# Side-chain replacements in a nanobody against RecO

The site on the DNA repair protein RecO from Erysipelothrix posed a mixed chemical problem. Helices bearing leucine and methionine lay beside a loop rich in tyrosine and lysine, so a binder had to cover greasy surface while accommodating charges and polar backbone groups.

Target sequence: MNNSDEGFVISTTPYREHDCMVHFLGKEYGLIRFVLPGYYKPKSKQGSLGLEFSQVRYRFNFQENRLNRILNGELIEGYLHQRTDLEWLMMMSLASEITVRTYDPSAHFYFYDHIALLFSSNNLMKAMIEFIVGIIKHQGFTPDISGCVVCGSQHINTFSIERGGYLCTMHSPAYVKDSKELLLAMKGLFIGAEIDAFLETIELTPVLERLVKYLEYHGDYRFNSWKLISGM

Starting nanobody (VHH): EVQLVESGGGLVQPGGSLRLSCAASGFTFIIYTMAWFRQAPGKEREFVAESKLFGITNYGASVVGRFTMSRDDSKNTVYLQMNSLRAEDTAVYYCAAALPGAGLDGFKYWGQGTLVTVSS

Co-folded model of the target and the binder:
């Protein structure tokens, strides 16, 4: 039985002396690991099939609960222009790690569609924020942005990761105050209000940072790519 | 003009150590995956180590635990510290550079190689 799928190369790592292991997000088969034979061999015809953050078509014989091997395939899109942009590489690394760590087959098309959007997006920060918001919702960690989580006050001072939502001044930790822009972004992102225009008017880095840390805290994740990005 | 220049090869006894260097020029060093490959006489070239963006390093199974790759972006240089050397580590060692995730076809830039001989 010959199987074929198109999808995205999420990561590659060395495997044995000449091969690599590919994490592949396939349109039909979901998130799968493959062996790509001969990846490191001289003059390998398979070298382009292991390009991280690319779109490929793979051909393989699928066997459940086994490590499958790539027989052959084609590079559909290599994003060669984008690879000279450090921000693109940083966002692709983060998106790929989040996908591997949080992937749920029941939400496959959410992951596939968002990865496809991210890899080709002109607004990487916004696309990443929206990707993470949906994962937070799917995992059941939706924050309470209806008012202070302790008392219900509408006089909001901070968005608390640990408390899972808004806090008023009375219930905020000492010396903590969040910007109005951050607080409005969190409300719009989780209520589903028309948020696109607003996000284009503010600095998105603080929003992304808060969302990544929120997902890490509530999901008990540690995203190595974020640690590296934020230390830059 | 892209150039990769290896140095530090030589003769060493089994159990010894050696440090290889590869100086790079002619490209934006920080975004490239840098790698070491080796080729022993009569054998195919094999992957030794790679250093990806963000300092992520991966090693071939035959050298893990004994070799350490590092990179100095300020000097556009990568290093391979080789410890506990064995006779089977005898090979010409090549420095190579590629955009992230490429295989040998994507490793477009190669040095001329430096010989390491492990012999008593």

Every structure and every effect on binding described here was computed from a model of the interface, and none was measured. Numbering is sequential along each chain and follows no antibody scheme.

In the starting model, the binder's CDR2 residues Leu53 and Phe54 rested on the target's helices, while its framework and CDR3 met the loop around target Tyr40. Each trial was compared with the parent, the best design up to that point.

## Trial 1: L104N

Under the L104N replacement in CDR3, interaction with the target was predicted to be essentially unaffected. Leucine had rested against target Lys41 and Pro42, whereas asparagine found no lasting partner. The leucine's packing therefore seemed to be worth little. The parent was retained.

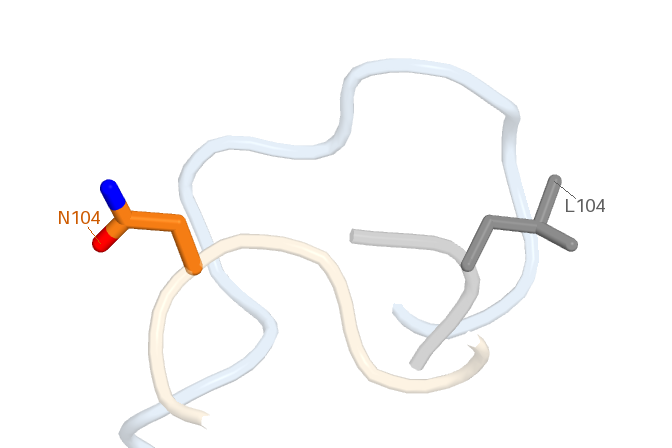
L104N, with the old binder laid onto the new pose and no target residue near enough to draw; close-ups show old side chains in gray, new ones in orange and target residues in blue. In every panel, a dashed line is a polar contact in that particular model; a bond that most other predictions lack is treated as absent in the text.

## Trial 2: L104G

With L104G, predicted binding got far better. Glycine gave up the leucine's packing and formed a backbone-to-backbone hydrogen bond with target Tyr39. Binder Asp105 made a similar bond with target Ser44, while framework Phe37 and CDR2 Glu50 gained packing on target Pro42 and Tyr40, respectively.

Glycine's small size and conformational freedom probably let the two backbones meet in a way that neither leucine nor asparagine allowed. This variant became the parent.

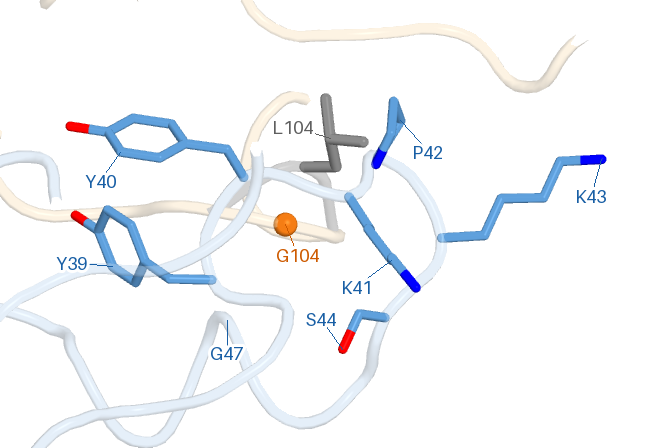
L104G beside target residues Tyr39 through Ser44 and Gly47.

## Trial 3: A102I

Predicted binding strength for A102I in CDR3 was lower than for the parent. Alanine had only grazed target Tyr39 and Leu51. Isoleucine packed against Leu51, but the newly gained contacts of binder Phe37, Glu50 and Asp105 disappeared. Branching close to the backbone may have disturbed the loop's fit, and the replacement was dropped.

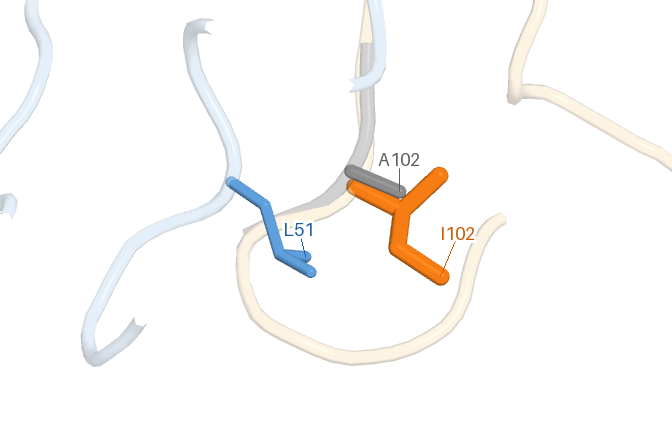
A102I beside target Leu51.

## Trial 4: P100A

The predicted affinity for P100A in CDR3 was about the same as the parent's. Like proline, alanine lay against target Leu89 and hydrogen-bonded to Arg83 through its backbone. Other contacts were traded: binder Leu99 reached target Arg83, for example, while binder Asp105 lost its bond to Ser44. The proline ring appeared dispensable, but with no gain the parent stood.

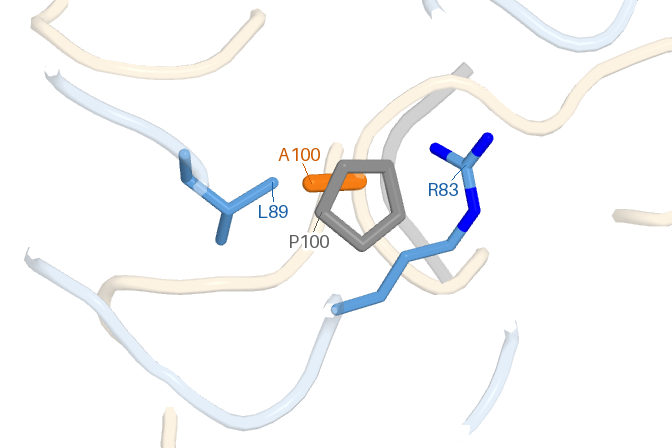
P100A with target Arg83 and Leu89.

## Trial 5: G101Y

Under G101Y in CDR3, the modelled interaction was disfavoured. The glycine backbone had hydrogen-bonded to target Tyr39 and Glu52. Tyrosine instead packed against target Glu52, Phe53 and Leu89, and binder Gly104 and Asp105 also lost their backbone bonds, although Gly103 gained a bond to Tyr39. The added surface apparently did not repay the disruption, so Gly101 stayed.

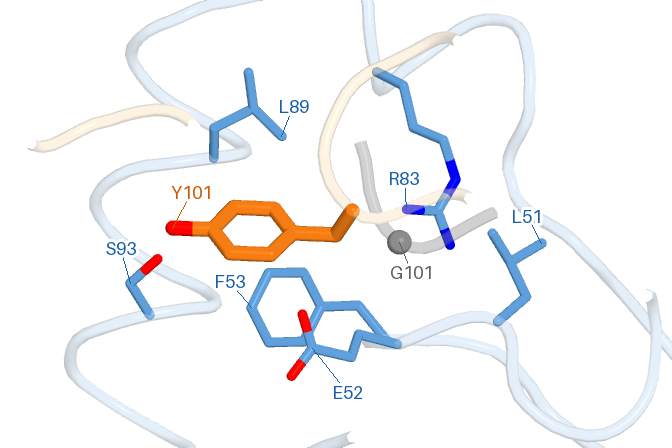
G101Y among target Leu51, Glu52, Phe53, Arg83, Leu89 and Ser93.

## Trial 6: L53F, A102S and G104L

When L53F, A102S and G104L came together, predicted binding got far worse. In CDR2, phenylalanine kept the leucine's contacts with target Leu86 and Leu89 and added Met90. Ser102, like alanine, only brushed target Tyr39 and Leu51. Leu104 packed on target Tyr40 but lacked the glycine's bond to Tyr39, and binder Phe37 and Arg45 came away from Pro42.

Reversing the gain of trial 2 was a plausible cause, though this combination could not establish it. None of the replacements was kept.

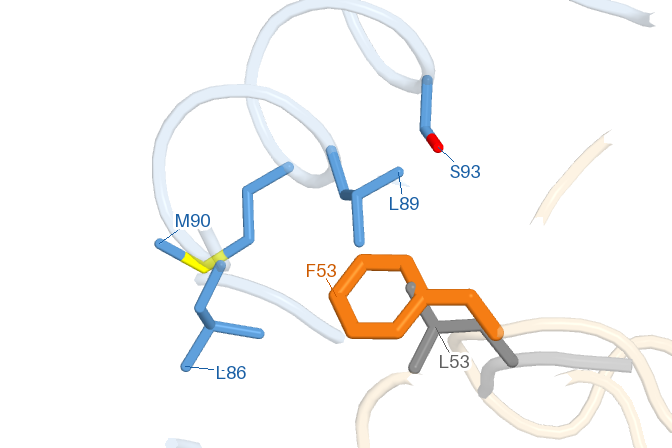
L53F with target Leu86, Leu89, Met90 and Ser93.

## Trial 7: G101N

Binding for G101N was computed to be far weaker than for the parent. Asparagine only skimmed target Leu51, and the glycine's bonds to Tyr39 and Glu52 vanished. Binder Phe37 and Arg45 lost target Pro42, and Asp105 lost Ser44. Since an aromatic and a smaller polar side chain had both done harm, this position probably needed glycine's backbone geometry. The parent was unchanged.

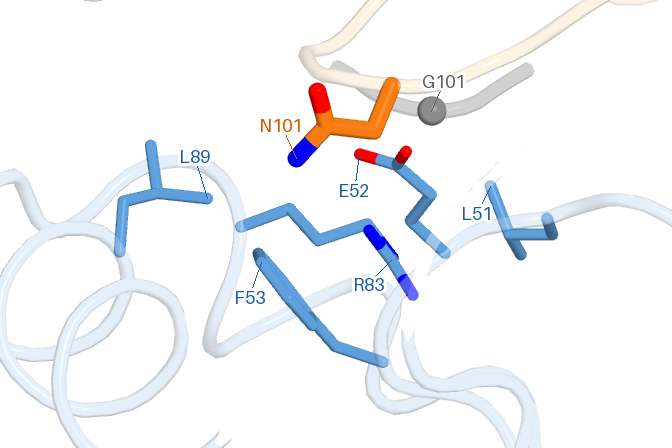
G101N with target Leu51, Glu52, Phe53, Arg83 and Leu89.

## Trial 8: E50L, A102W and G103T

Predicted affinity for E50L with A102W and G103T was severely compromised. Glu50 had packed against and hydrogen-bonded to target Tyr40, which leucine hardly reached. Trp102 packed on target Leu51 and Leu80. Thr103 pressed against target Tyr39 and Tyr40, where glycine had only grazed Tyr39 and Gly47, and binder Gly104 lost its bond to Tyr39.

Either the missing polar partner for Tyr40 or crowding in CDR3 could have contributed, but the effects could not be separated. The set was discarded.

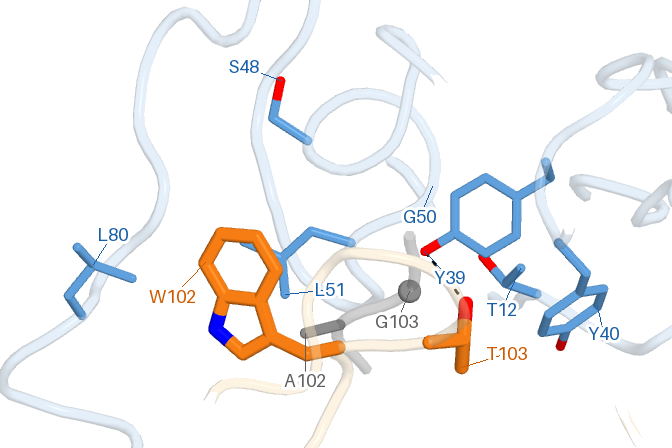
A102W and G103T with target Thr12, Tyr39, Tyr40, Ser48, Gly50, Leu51 and Leu80.

## Trial 9: G103K

Under G103K in CDR3, the predicted interaction was strongly disfavoured. The complex could not be modelled with confidence, so no new contacts could be assigned. Glycine's light touch on target Tyr39 and Gly47 may have reflected a gap too tight for lysine. Gly103 remained.

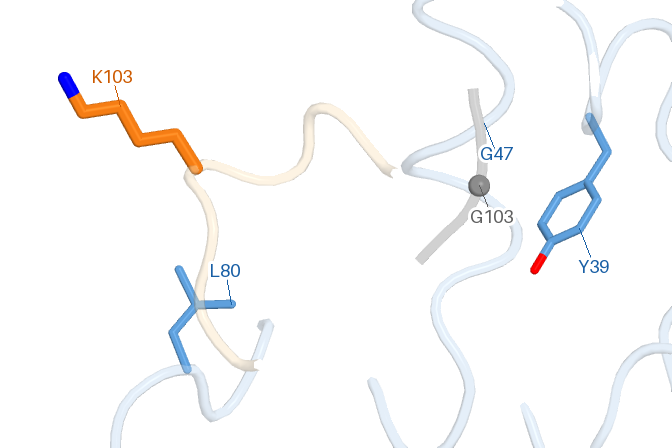
G103K laid onto the earlier design's pose, near target Tyr39, Gly47 and Leu80.

## Trial 10: P100Y

With P100Y, predicted binding got better. Tyrosine preserved the proline's backbone bond to target Arg83 and its packing on Leu89, while adding a hydrogen bond to target Glu52 and packing on target Phe53. A ring with a polar tip plausibly suited this mixed patch, reaching partners that proline and alanine could not. This variant became the parent.

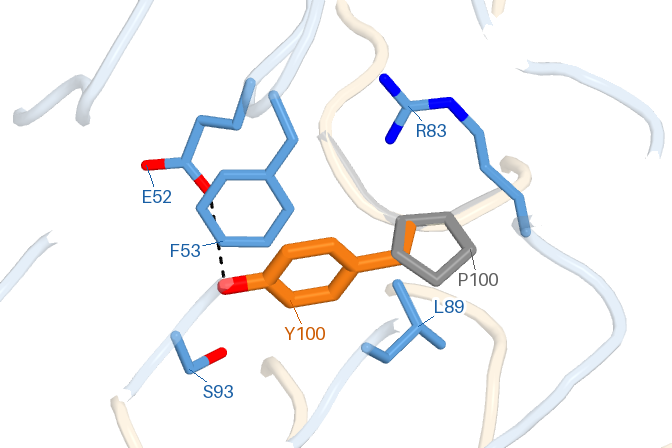
P100Y among target Glu52, Phe53, Arg83, Leu89 and Ser93.

## Trial 11: L53F

Predicted binding strength for L53F alone was about level with the parent. Phenylalanine again added target Met90 to the leucine's contacts with Leu86 and Leu89. This helical surface seemed to accept either hydrophobic side chain, which made L53F an unlikely sole cause of the loss in trial 6. The parent kept its leucine.

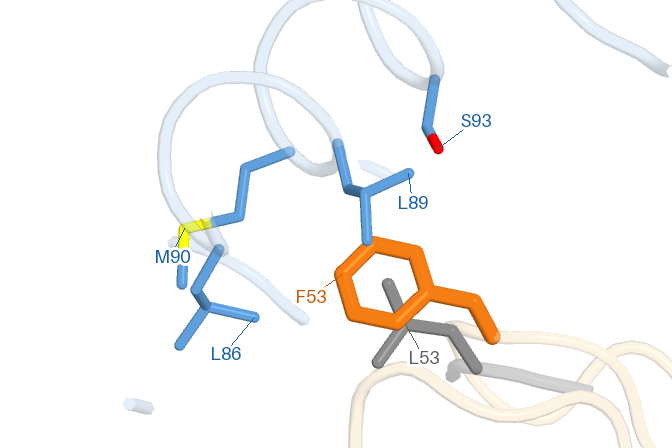
L53F against target Leu86, Leu89, Met90 and Ser93.

## Trial 12: G103L

Predicted affinity for G103L was heavily compromised. As with lysine, no reliable binding arrangement emerged. The similar result for a neutral side chain suggested that space or backbone shape near target Tyr39 and Gly47 mattered more than charge. Glycine was retained.

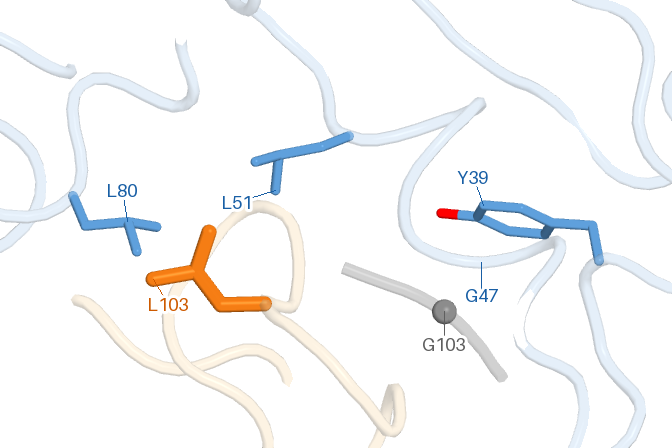
G103L laid onto the earlier design's pose, near target Tyr39, Gly47, Leu51 and Leu80.

## Trial 13: L53F, F54L and A102W

Under L53F, F54L and A102W together, the modelled interaction was favoured. Binder Phe53 extended to target Met90. Next to it, Leu54 kept the former phenylalanine's contacts with target Leu228 and Ile229 but gave up Met90 and Ser93. Trp102 packed against target Gly47, Ser48 and Leu51, turning alanine's glancing contact into a broad one.

The CDR2 replacements may have shared out the helical surface better, and the flat indole may have fitted where isoleucine had not. No single replacement could be credited, and all three passed into the new parent.

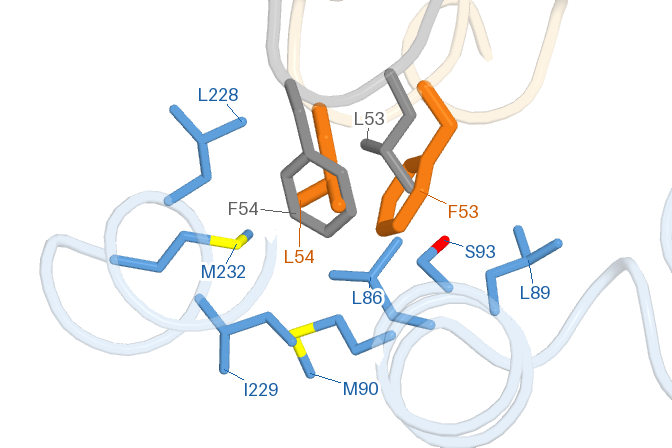
F54L and L53F with target Leu86, Leu89, Met90, Ser93, Leu228, Ile229 and Met232.

## Trial 14: Y100A

With Y100A, predicted binding got worse. In this parent, tyrosine lay against target Leu80 and Arg83, a different setting from trial 10. Alanine packed on Leu89 and made the backbone bond to Arg83, but the binder lost the contacts of Phe37 with target Pro42, Glu50 with Tyr40 and Gly104 with Tyr39. The ring may thus have helped seat the wider interface, and it was kept.

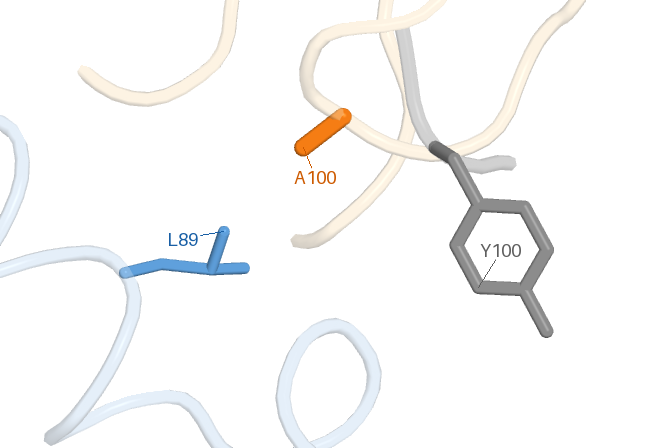
Y100A beside target Leu89, with the old binder laid onto the new pose.

## Trial 15: K108Q

Predicted binding strength for K108Q in CDR3 was lower than for the parent. Neither lysine nor glutamine touched the target consistently, although binder Asp105 lost a backbone bond to target Pro42. Direct contacts did not explain the result, which may have reflected a shift in loop shape. Lys108 stayed.

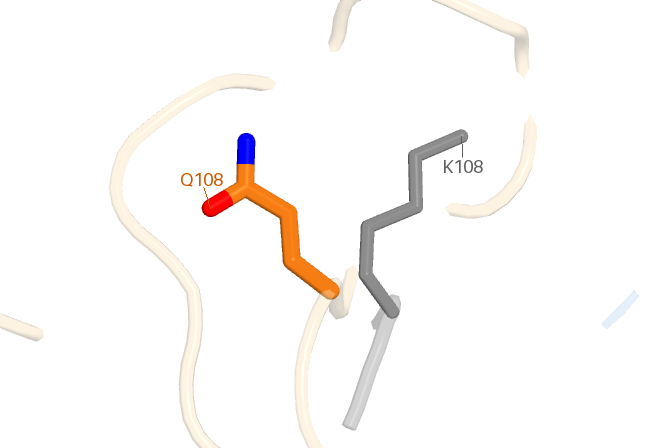
K108Q, with no target residue close enough to be drawn.

## The resulting design

The best design came from trial 13 and carried L53F, F54L, P100Y, A102W and L104G. Its interface was modelled with confidence, and its predicted binding was far better than that of the starting nanobody.

Final sequence: EVQLVESGGGLVQPGGSLRLSCAASGFTFIIYTMAWFRQAPGKEREFVAESKFLGITNYGASVVGRFTMSRDDSKNTVYLQMNSLRAEDTAVYYCAAALYGWGGDGFKYWGQGTLVTVSS

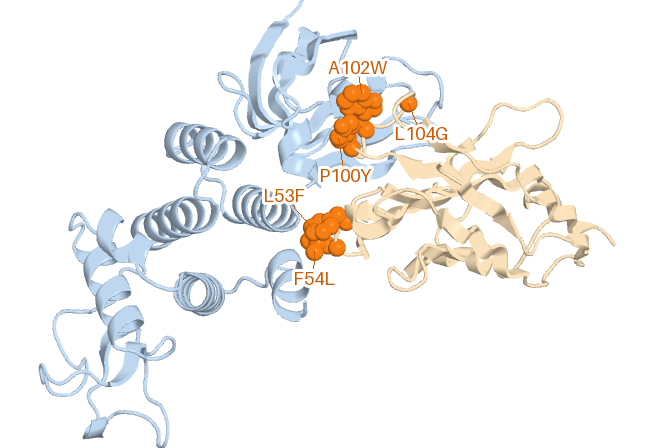
The whole final complex, with the target in pale blue, the binder in pale orange and the side chains that differ from the start as orange spheres.

## What the target wanted from a binder

The predictions favoured a CDR3 that alternated large aromatic residues with glycines. Tyr100 covered target Leu80 and Arg83, and Trp102, supported only as part of a combination, covered Gly47, Ser48 and Leu51. Glycines at binder positions 101, 103 and 104 appeared to let the loop approach closely, with Gly103, Gly104 and Asp105 bonding through their backbones to target Tyr39, Gly47, Pro42 and Ser44.

On the helices, the models favoured hydrophobic side chains at binder positions 53 and 54, facing target Leu86, Leu89, Met90, Leu228 and Ile229. Binder Glu50 hydrogen-bonded to target Tyr40, binder Lys52 formed a salt bridge with target Glu52, and framework Phe37, Arg45, Phe47 and Trp110 packed around target Pro14, Tyr40 and Pro42. None of these polar or framework partners was tested individually.

The predictions argued against side chains at binder positions 101, 103 and 104, isoleucine at 102, alanine in place of Tyr100 and glutamine in place of Lys108. Added packing tended to be favoured only when the CDR3 backbone kept its fit against the target's loop.